# Replacements in a nanobody against a Hyphomicrobiales surface antigen domain-containing protein

Target sequence: MGGVSIEKAVPDSSTITGSVKQPQPVETDTGKLSDQSAIKNVVSALNFTQWGKKPVPWANPDTGSQGTITTIAENNRNNQLCREFETSREAFDGVSIYRGETCMERGGQWTVTSFAPI

Starting nanobody: EVQLVESGGGLVQAGGSLRLFCAASGFTVSSYNMAWLRQAPGKRREWVAYIHSRGYIFYADSVRDRFTISRDNAKNTVSLQMNSLKPEDTAIYFCAASDSNTLRFGRPDDSFDHWGQGTQVTVSS

Predicted starting complex, target first:
């Protein structure tokens, strides 16, 4: 008689088993953070005096996401150089428009200080 | 009351063109994300063209370079110019609106709060 193997189910990401109806934890999208970093690298690398205010494409080969940065403004905030930007983000599961900001830290590294859909 | 009314559907031969219109009332089209979606017989509704309130435009791959979404703020309308039509474009076309920030490809219906009743487009071989 052939045995039936009962495989322990790995929960589908869309399915919660059990009797408790709790919302799934809200976690930061790993792909969104990866895309955020890719966008920051493009925005921070711009030569602002020679850029010409053209839309700037970006792509993230790790996620397959891409988009176009359309508005970038530079300012100094508390002796910190910052760039505010607006970009489309075309991810595998959808599209959104984001407004963000990245600022240069001491030592020349750039960090994202805000990144939110609009 | 928010309303969306589509018009401009009809029968057209393959290779032809058609322009759909969506008249909005109860809100300003420039303040909302607007889209055209379509549903062919026996298929799920799919997104076709999307214009974000800030003016960004996206198309489904199947219609890129053939269809053009545009917005007329003075008439409070959104339109879809459809060129080089194929029999596969046969569907009921819906205008939809949302103030949500994301178009989701897998379940596009979840991205929109307001819908028109649809207009039939039939492309004959």
């Amino acid at each position: 008689m052939g045995g039936v193997s009962i495989e322990k189910a790995v929960p589908d990401s869309s399915t919660i088993t059990g009797s408790v109806k709790q919302p799934q934890p809200v976690e930061t999208d790993t792909g969104k953070l990866s895309d955020q970093s890719a966008i920051k690298n493009v925005v921070s690398a711009l030569n602002f005096t020679q850029w010409g205010k053209k839309p700037v494409p970006w792509a993230n080969p790790d996620t397959g996401s891409q988009g176009t940065i359309t508005t970038i403004a530079e300012n100094n905030r508390n002796n910190q150089l910052c760039r505010e930007f607006e970009t489309s983000r075309e991810a595998f599961d959808g599209v959104s428009i984001y407004r963000g900001e990245t600022c240069m830290e001491r030592g020349g590294q750039w960090t994202v200080t805000s990144f939110a859909p609009i | 009351e928010v309303q969306l009314v589509e018009s401009g559907g009809g029968l057209v031969q393959a290779g032809g063109s058609l322009r759909l219109f969506c008249a909005a009332s109860g809100f300003t089209v420039s303040s909302y994300n607007m889209a055209w979606l379509r549903q062919a017989p026996g298929k799920r509704r799919e997104w076709v063209a999307y214009i974000h309130s800030r003016g960004y435009i996206f198309y489904a791959d199947s219609v890129r370079d053939r269809f053009t979404i545009s917005r007329d703020n003075a008439k409070n309308t959104v339109s879809l110019q459809m060129n080089s039509l194929k029999p596969e474009d046969t569907a009921i076309y819906f205008c939809a609106a949302s103030d949500s920030n994301t178009l989701r490809f897998g379940r596009p219906d979840d991205s929109f709060d307001h819908w028109g009743q649809g207009t039939q487009v039939t492309v004959s071989s």

The site centered on target strand residues Glu86 to Ala91 and Gly94 to Ile97, joined by a loop at Phe92 and Asp93, with Thr70, Arg99, Pro117 and Ile118 alongside. Numbering is sequential along each chain, with no antibody scheme. All structures and binding effects here were predicted rather than measured, and may be mistaken.

The binder's CDR2 set His52, Tyr56 and Phe58 around target Ile97, while its Arg54 paired with target Glu86. From CDR3, Leu103 and Phe105 made backbone hydrogen bonds to target Val95 and Asp93, respectively.

## Thr102Leu/Leu103His

Judged against the starting design, this variant's predicted hold on the target was far looser. Binder Thr102 had hydrogen-bonded to target Ser96, and Leu103 had rested on target Val95. The variant could not be placed reliably, but losing a hydroxyl at one position and adding polarity at the other may have mismatched both partners.

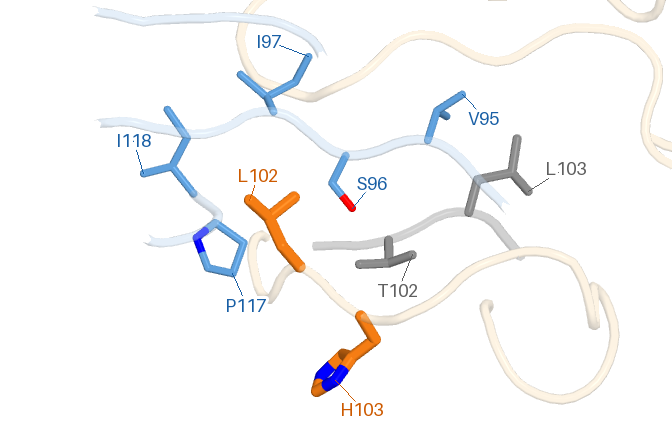
Thr102Leu/Leu103His laid onto the earlier pose near target Val95 and Ser96, with old side chains gray, new ones orange and target residues blue. Here and below, any dashes link polar atoms that lie close in one sampled model; the text goes by what most predictions agree on, which may be fewer bonds.

## Phe58Leu/Phe105Tyr

In this binder, Phe58Leu/Phe105Tyr reduced predicted binding. Binder Phe58 had covered target Ser88, Glu90, Val95 and Ile97, while Phe105 lay along target Phe92 to Val95. Leucine offers less surface than a ring, but no dependable pose emerged, and this pair alone could not assign blame.

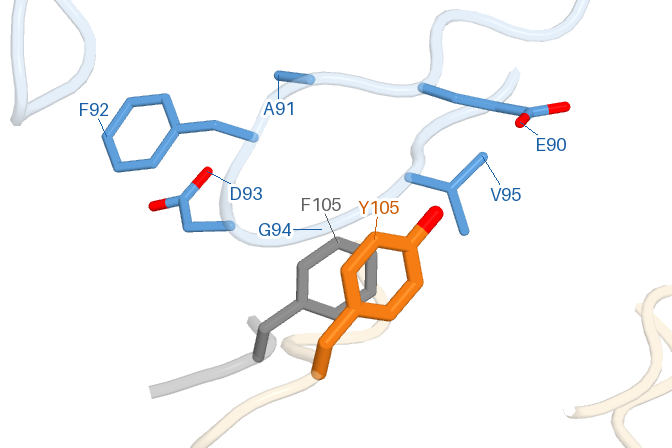
Phe105Tyr beside target Glu90 to Val95.

## Asn101Ile/Leu103Arg

The computed effect of Asn101Ile/Leu103Arg was strongly unfavorable. Binder Asn101 had leaned on target Pro117 and Ile118, and Leu103 on target Val95. The new contacts were uncertain, though a charged arginine would plausibly make a poor partner for valine.

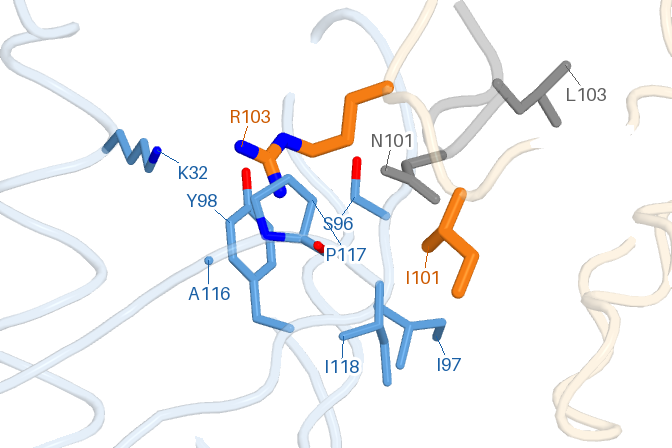
Asn101Ile/Leu103Arg laid onto the earlier pose near target Ser96, Pro117 and Ile118.

## Phe105Tyr/Gly106Asn

Versus the starting design, Phe105Tyr/Gly106Asn was predicted to bind more strongly, and it became the best design so far. Binder Tyr105 kept the packing along target Phe92 to Val95 and the backbone bond to Asp93, which binder Asn106, like glycine, only grazed. The pose shifted, and binder Tyr50 left target Val95.

These contacts did not explain the gain. Tyrosine was tolerated here, however, which cast suspicion on Phe58Leu in the earlier pair.

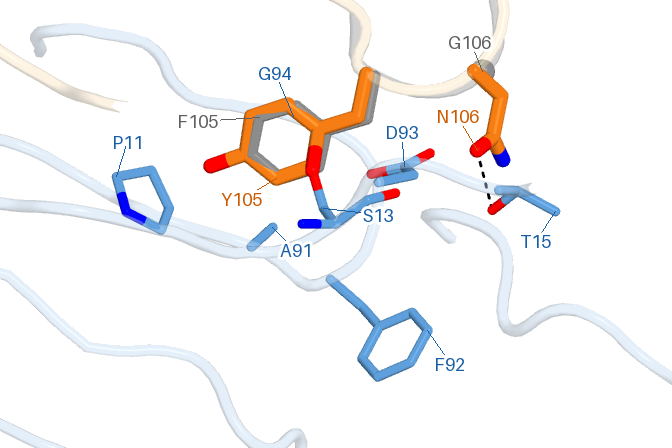
Phe105Tyr/Gly106Asn near target Phe92, Asp93 and Gly94, with the old binder laid onto the new pose.

## Tyr105Asp

Compared with the best design so far, Tyr105Asp had a much looser modelled hold. No trustworthy pose remained. Aspartate removed the ring that had lain against target Phe92 to Val95 and probably brought a negative charge close to target Asp93.

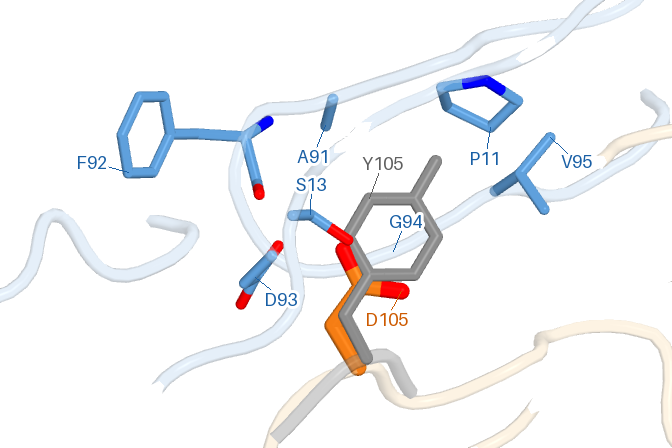
Tyr105Asp laid onto the earlier pose beside target Phe92 to Val95.

## Arg54Tyr/Gly55Glu

Arg54Tyr/Gly55Glu lowered predicted binding. Binder Tyr54 still met target Ile118 but could not replace the salt bridge to Glu86, and binder Glu55 found no steady partner. Neighboring Tyr56 also lost its packing against target Glu86 and Ser88. Making this loop more negative beside an acid likely hurt.

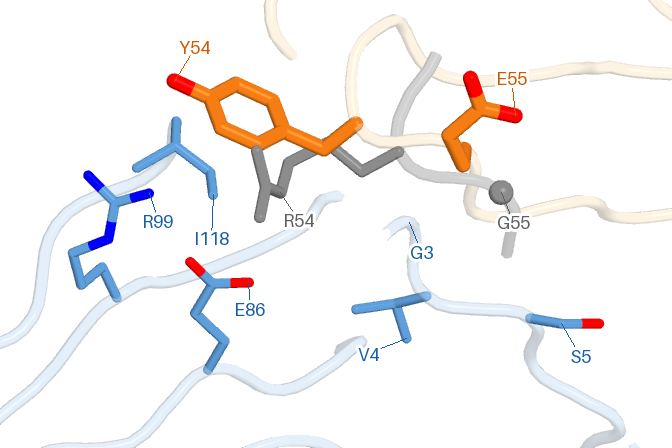
Arg54Tyr/Gly55Glu near target Glu86, Arg99 and Ile118.

## Tyr105Gln

The predicted effect of Tyr105Gln was very unfavorable. The binder's ring had spanned target Phe92 to Val95, and with glutamine the complex could not be modelled with confidence. Because glutamine is neutral, this suggested that losing the ring was costly even without charge repulsion.

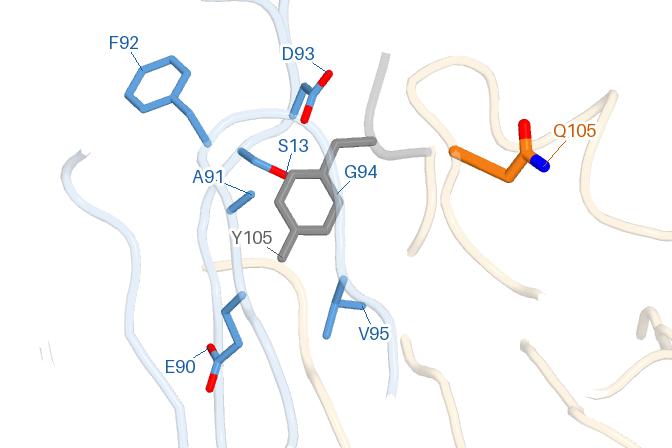
Tyr105Gln laid onto the earlier pose beside target Glu90 to Val95.

## Tyr56Val/Phe58Met

Against the best design so far, Tyr56Val/Phe58Met was computed to be far weaker. Binder Tyr56 had hydrogen-bonded to target Thr70 and Glu86, and both rings had covered target Ser88 and Ile97. The new arrangement was unclear, but valine lacks a hydroxyl and neither replacement offers a flat aromatic face.

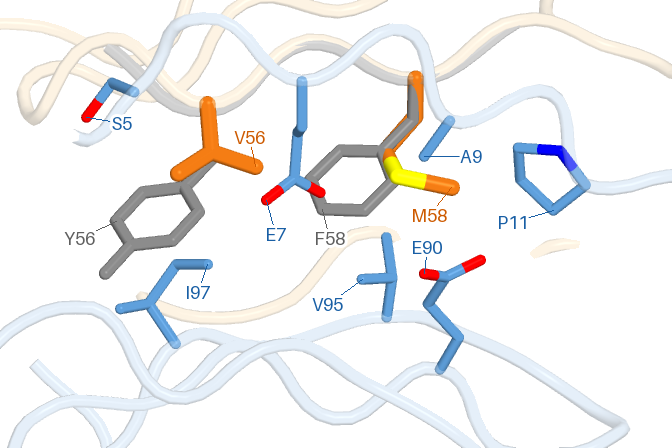
Tyr56Val/Phe58Met laid onto the earlier pose near target Glu90, Val95 and Ile97.

## Leu103Thr

The Leu103Thr variant's predicted grip was far looser than that of the best design so far. Binder Leu103 had held target Val95 through both backbone and side chain, whereas threonine gave no reliable pose. Threonine can make the same backbone bond, so leucine's larger hydrophobic side chain probably mattered.

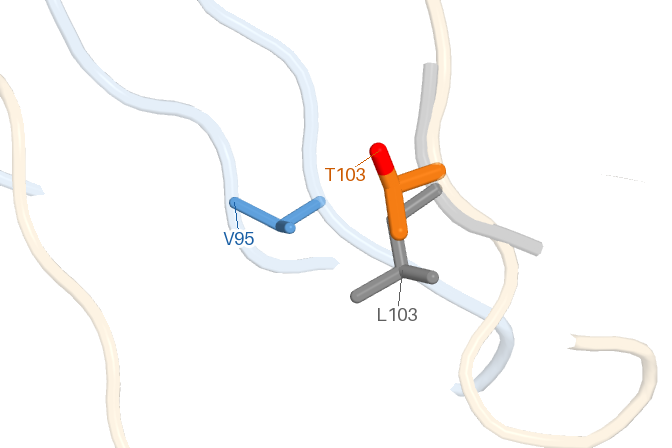
Leu103Thr beside target Val95.

## Arg54Asn

In this binder, Arg54Asn reduced expected binding. Asparagine traded the salt bridge with target Glu86 for a hydrogen bond and no longer reached Ile118. Binder Tyr56 lost its contacts with target Glu86 and picked up Thr87. Removing the like charge near target Arg99 apparently did not compensate.

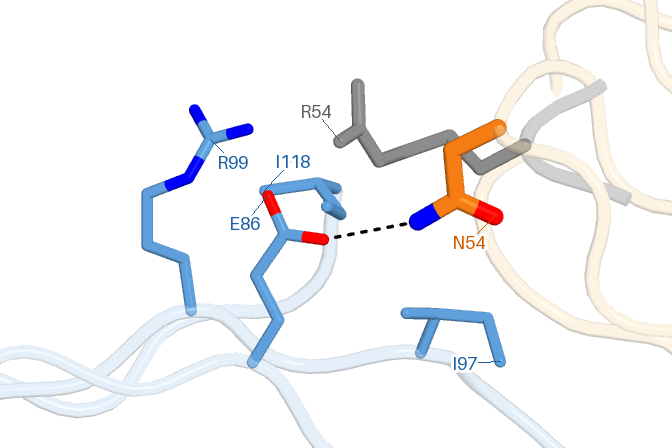
Arg54Asn among target Glu86, Ile97, Arg99 and Ile118.

## Ser53Lys/Asp99Arg

The modelled effect of Ser53Lys/Asp99Arg was favorable, and both replacements were carried forward. Neither original residue had steadily touched the target. In the shifted pose, binder Lys53 only brushed target Ile118, and binder Arg99 had no lasting contact. Added positive charge may have suited the site's acids, but direct contacts did not account for the gain.

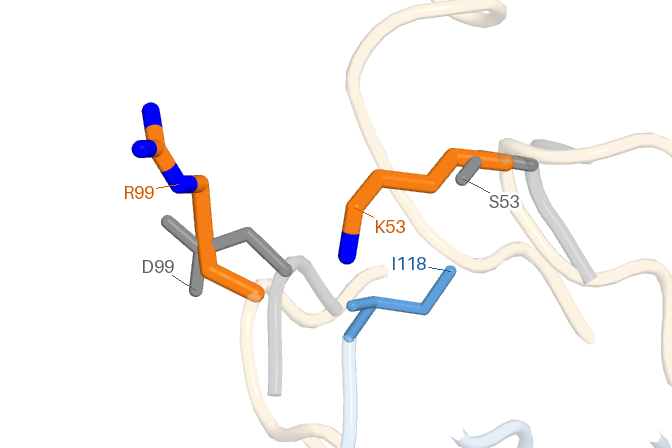
Ser53Lys/Asp99Arg with target Ile118.

## Asp110Glu

Asp110Glu and the best design so far were predicted to be about equivalent, so aspartate stayed. Neither side chain engaged the target consistently, and the charge was unchanged.

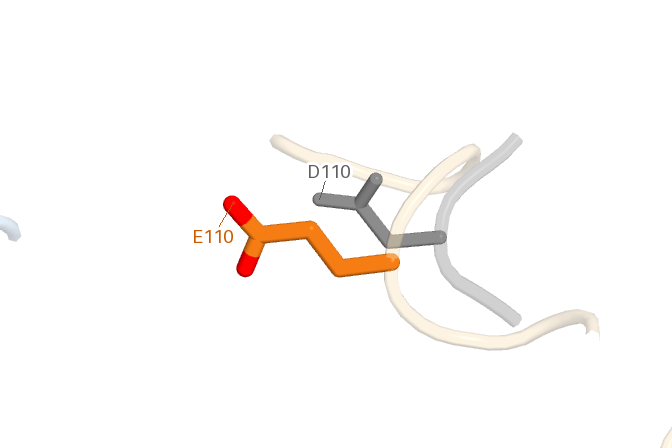
Asp110Glu, with no target residue close enough to draw.

## His52Trp/Tyr56Thr

Judged against the best design so far, this variant's computed hold was much looser. Binder His52 had nestled against target Ile97 and Ile118, hydrogen-bonding to the latter's backbone. With no dependable pose, one can only infer that tryptophan was too bulky, or threonine too short to reach target Thr70 and Glu86 as tyrosine had.

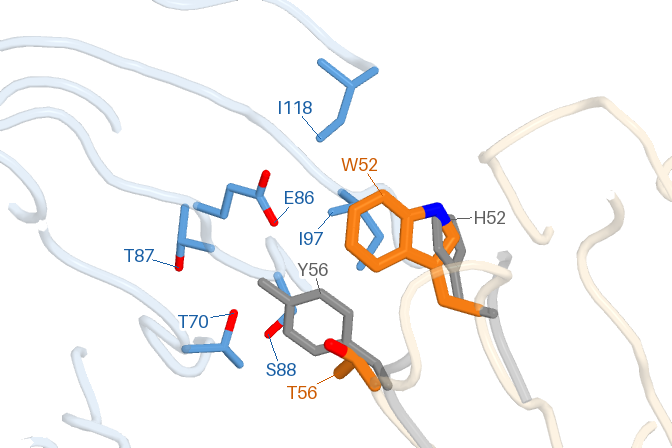
His52Trp/Tyr56Thr near target Thr70, Glu86, Ile97 and Ile118.

## Arg104Ser/Tyr105Lys

Arg104Ser/Tyr105Lys weakened predicted binding. Serine gave up binder Arg104's salt bridge to target Asp93. Binder Lys105 kept the backbone bond to Asp93, lay against target Asp93 and Gly94 and bonded to the backbone of target Ala91, but lost Phe92. New packing of binder Tyr50 on target Val95 and binder Arg54 on target Glu86 seemingly fell short of offsetting these losses.

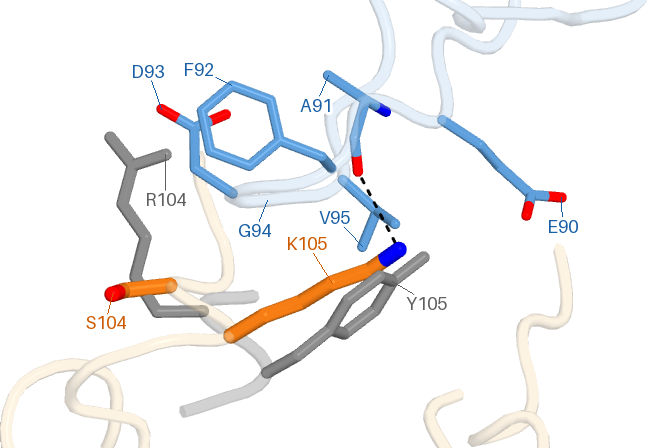
Arg104Ser/Tyr105Lys beside target Glu90 to Val95.

## Ser100Lys

The predicted effect of Ser100Lys was favorable, making this the best design so far. Neither serine nor lysine made a steady target contact, so the interface offered no direct explanation. Longer-range attraction to the acidic site was again a possibility.

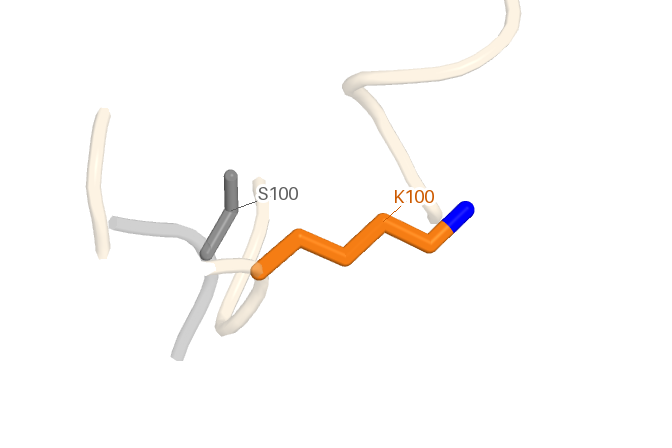
Ser100Lys, with no target residue near enough to show.

## Arg54Phe/Thr102Asn

Versus the best design so far, Arg54Phe/Thr102Asn was modelled as weaker. Binder Phe54 retained target Ile118 but lost the bridge to Glu86, while binder Asn102 lost threonine's hydrogen bond to target Ser96. As the pose moved, binder Tyr105 gained target Val95, but Tyr56 stopped packing against target Glu86 and Ser88, echoing the variant with tyrosine at 54.

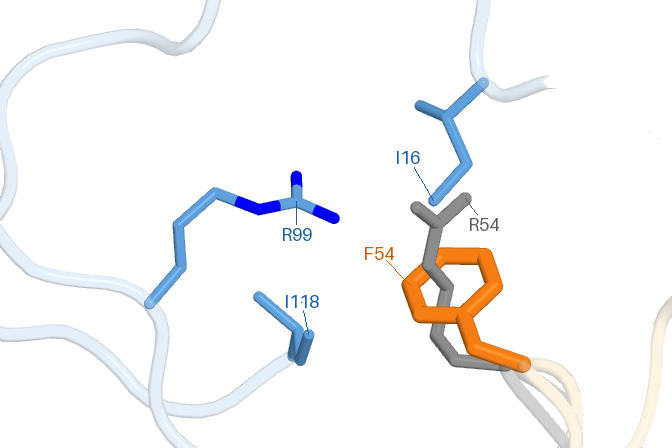
Arg54Phe near target Arg99 and Ile118, with the old binder laid onto the new pose.

## His52Val/Arg107Asn

This variant's predicted hold was far looser than that of the best design so far. Binder Val52 scarcely reached target Ile97 and lost histidine's packing and hydrogen bond with Ile118. In the shifted pose, binder Phe58 left target Ile97, and binder Asn101 moved from target Ser96 and Pro117 to Ile97 and Ile118. Position 107 had no steady contact either way, so histidine was the likelier loss, although removing a positive charge may have contributed.

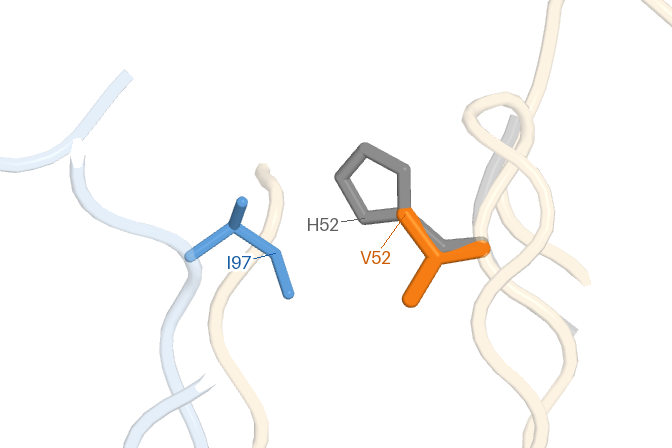
His52Val beside target Ile97, with the old binder laid onto the new pose.

## Lys53Ser/Tyr56Lys

Lys53Ser/Tyr56Lys reduced computed binding. Binder Lys56 still lay on target Ile97 but lost tyrosine's contacts with Thr70, Glu86 and Ser88, and restoring binder Ser53 removed a glancing touch on target Ile118. The pose shifted: binder His52 lost packing on Ile118, while Thr102 and Tyr105 settled against target Ser96 and Val95. Positive charge appeared to be no substitute for tyrosine's ring and hydroxyl.

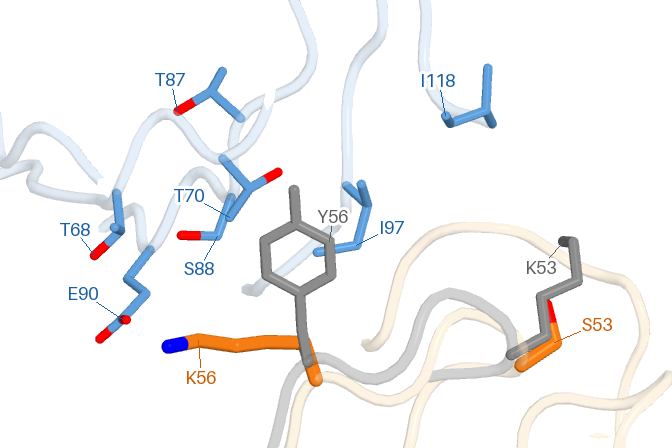
Lys53Ser/Tyr56Lys near target Thr70, Ser88, Ile97 and Ile118.

## What this target wants from a binder

The best design overall carried Ser53Lys/Asp99Arg/Ser100Lys/Phe105Tyr/Gly106Asn. It was predicted to bind far better than the start, with moderate confidence in its modelled interface.

Final sequence: EVQLVESGGGLVQAGGSLRLFCAASGFTVSSYNMAWLRQAPGKRREWVAYIHKRGYIFYADSVRDRFTISRDNAKNTVSLQMNSLKPEDTAIYFCAASRKNTLRYNRPDDSFDHWGQGTQVTVSS

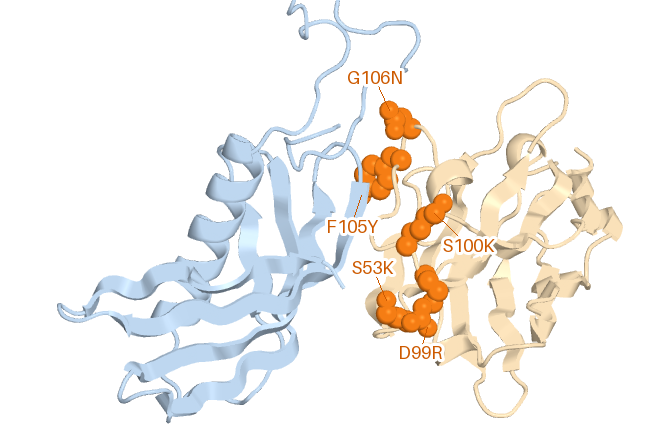
The final complex, with the target pale blue, the binder pale orange and side chains that differ from the start as orange spheres.

In CDR2, the predictions favored histidine at 52 for the backbone of target Ile118, arginine at 54 for target Glu86, tyrosine at 56 for target Thr70 and Glu86, and phenylalanine at 58 over target Val95 and Ile97. In CDR3, they favored threonine at 102 for target Ser96, hydrophobic leucine at 103 on target Val95, and an aromatic ring at 105 against target Phe92 to Gly94. Only at 54, 103 and 105 were these preferences tested by single replacements.

The predicted gains came with that core largely conserved, and included positive charge outside the main contacts, isolated only in Ser100Lys. The predictions argued against removing the interface rings, putting polar residues at 103, or giving up the salt bridge to target Glu86.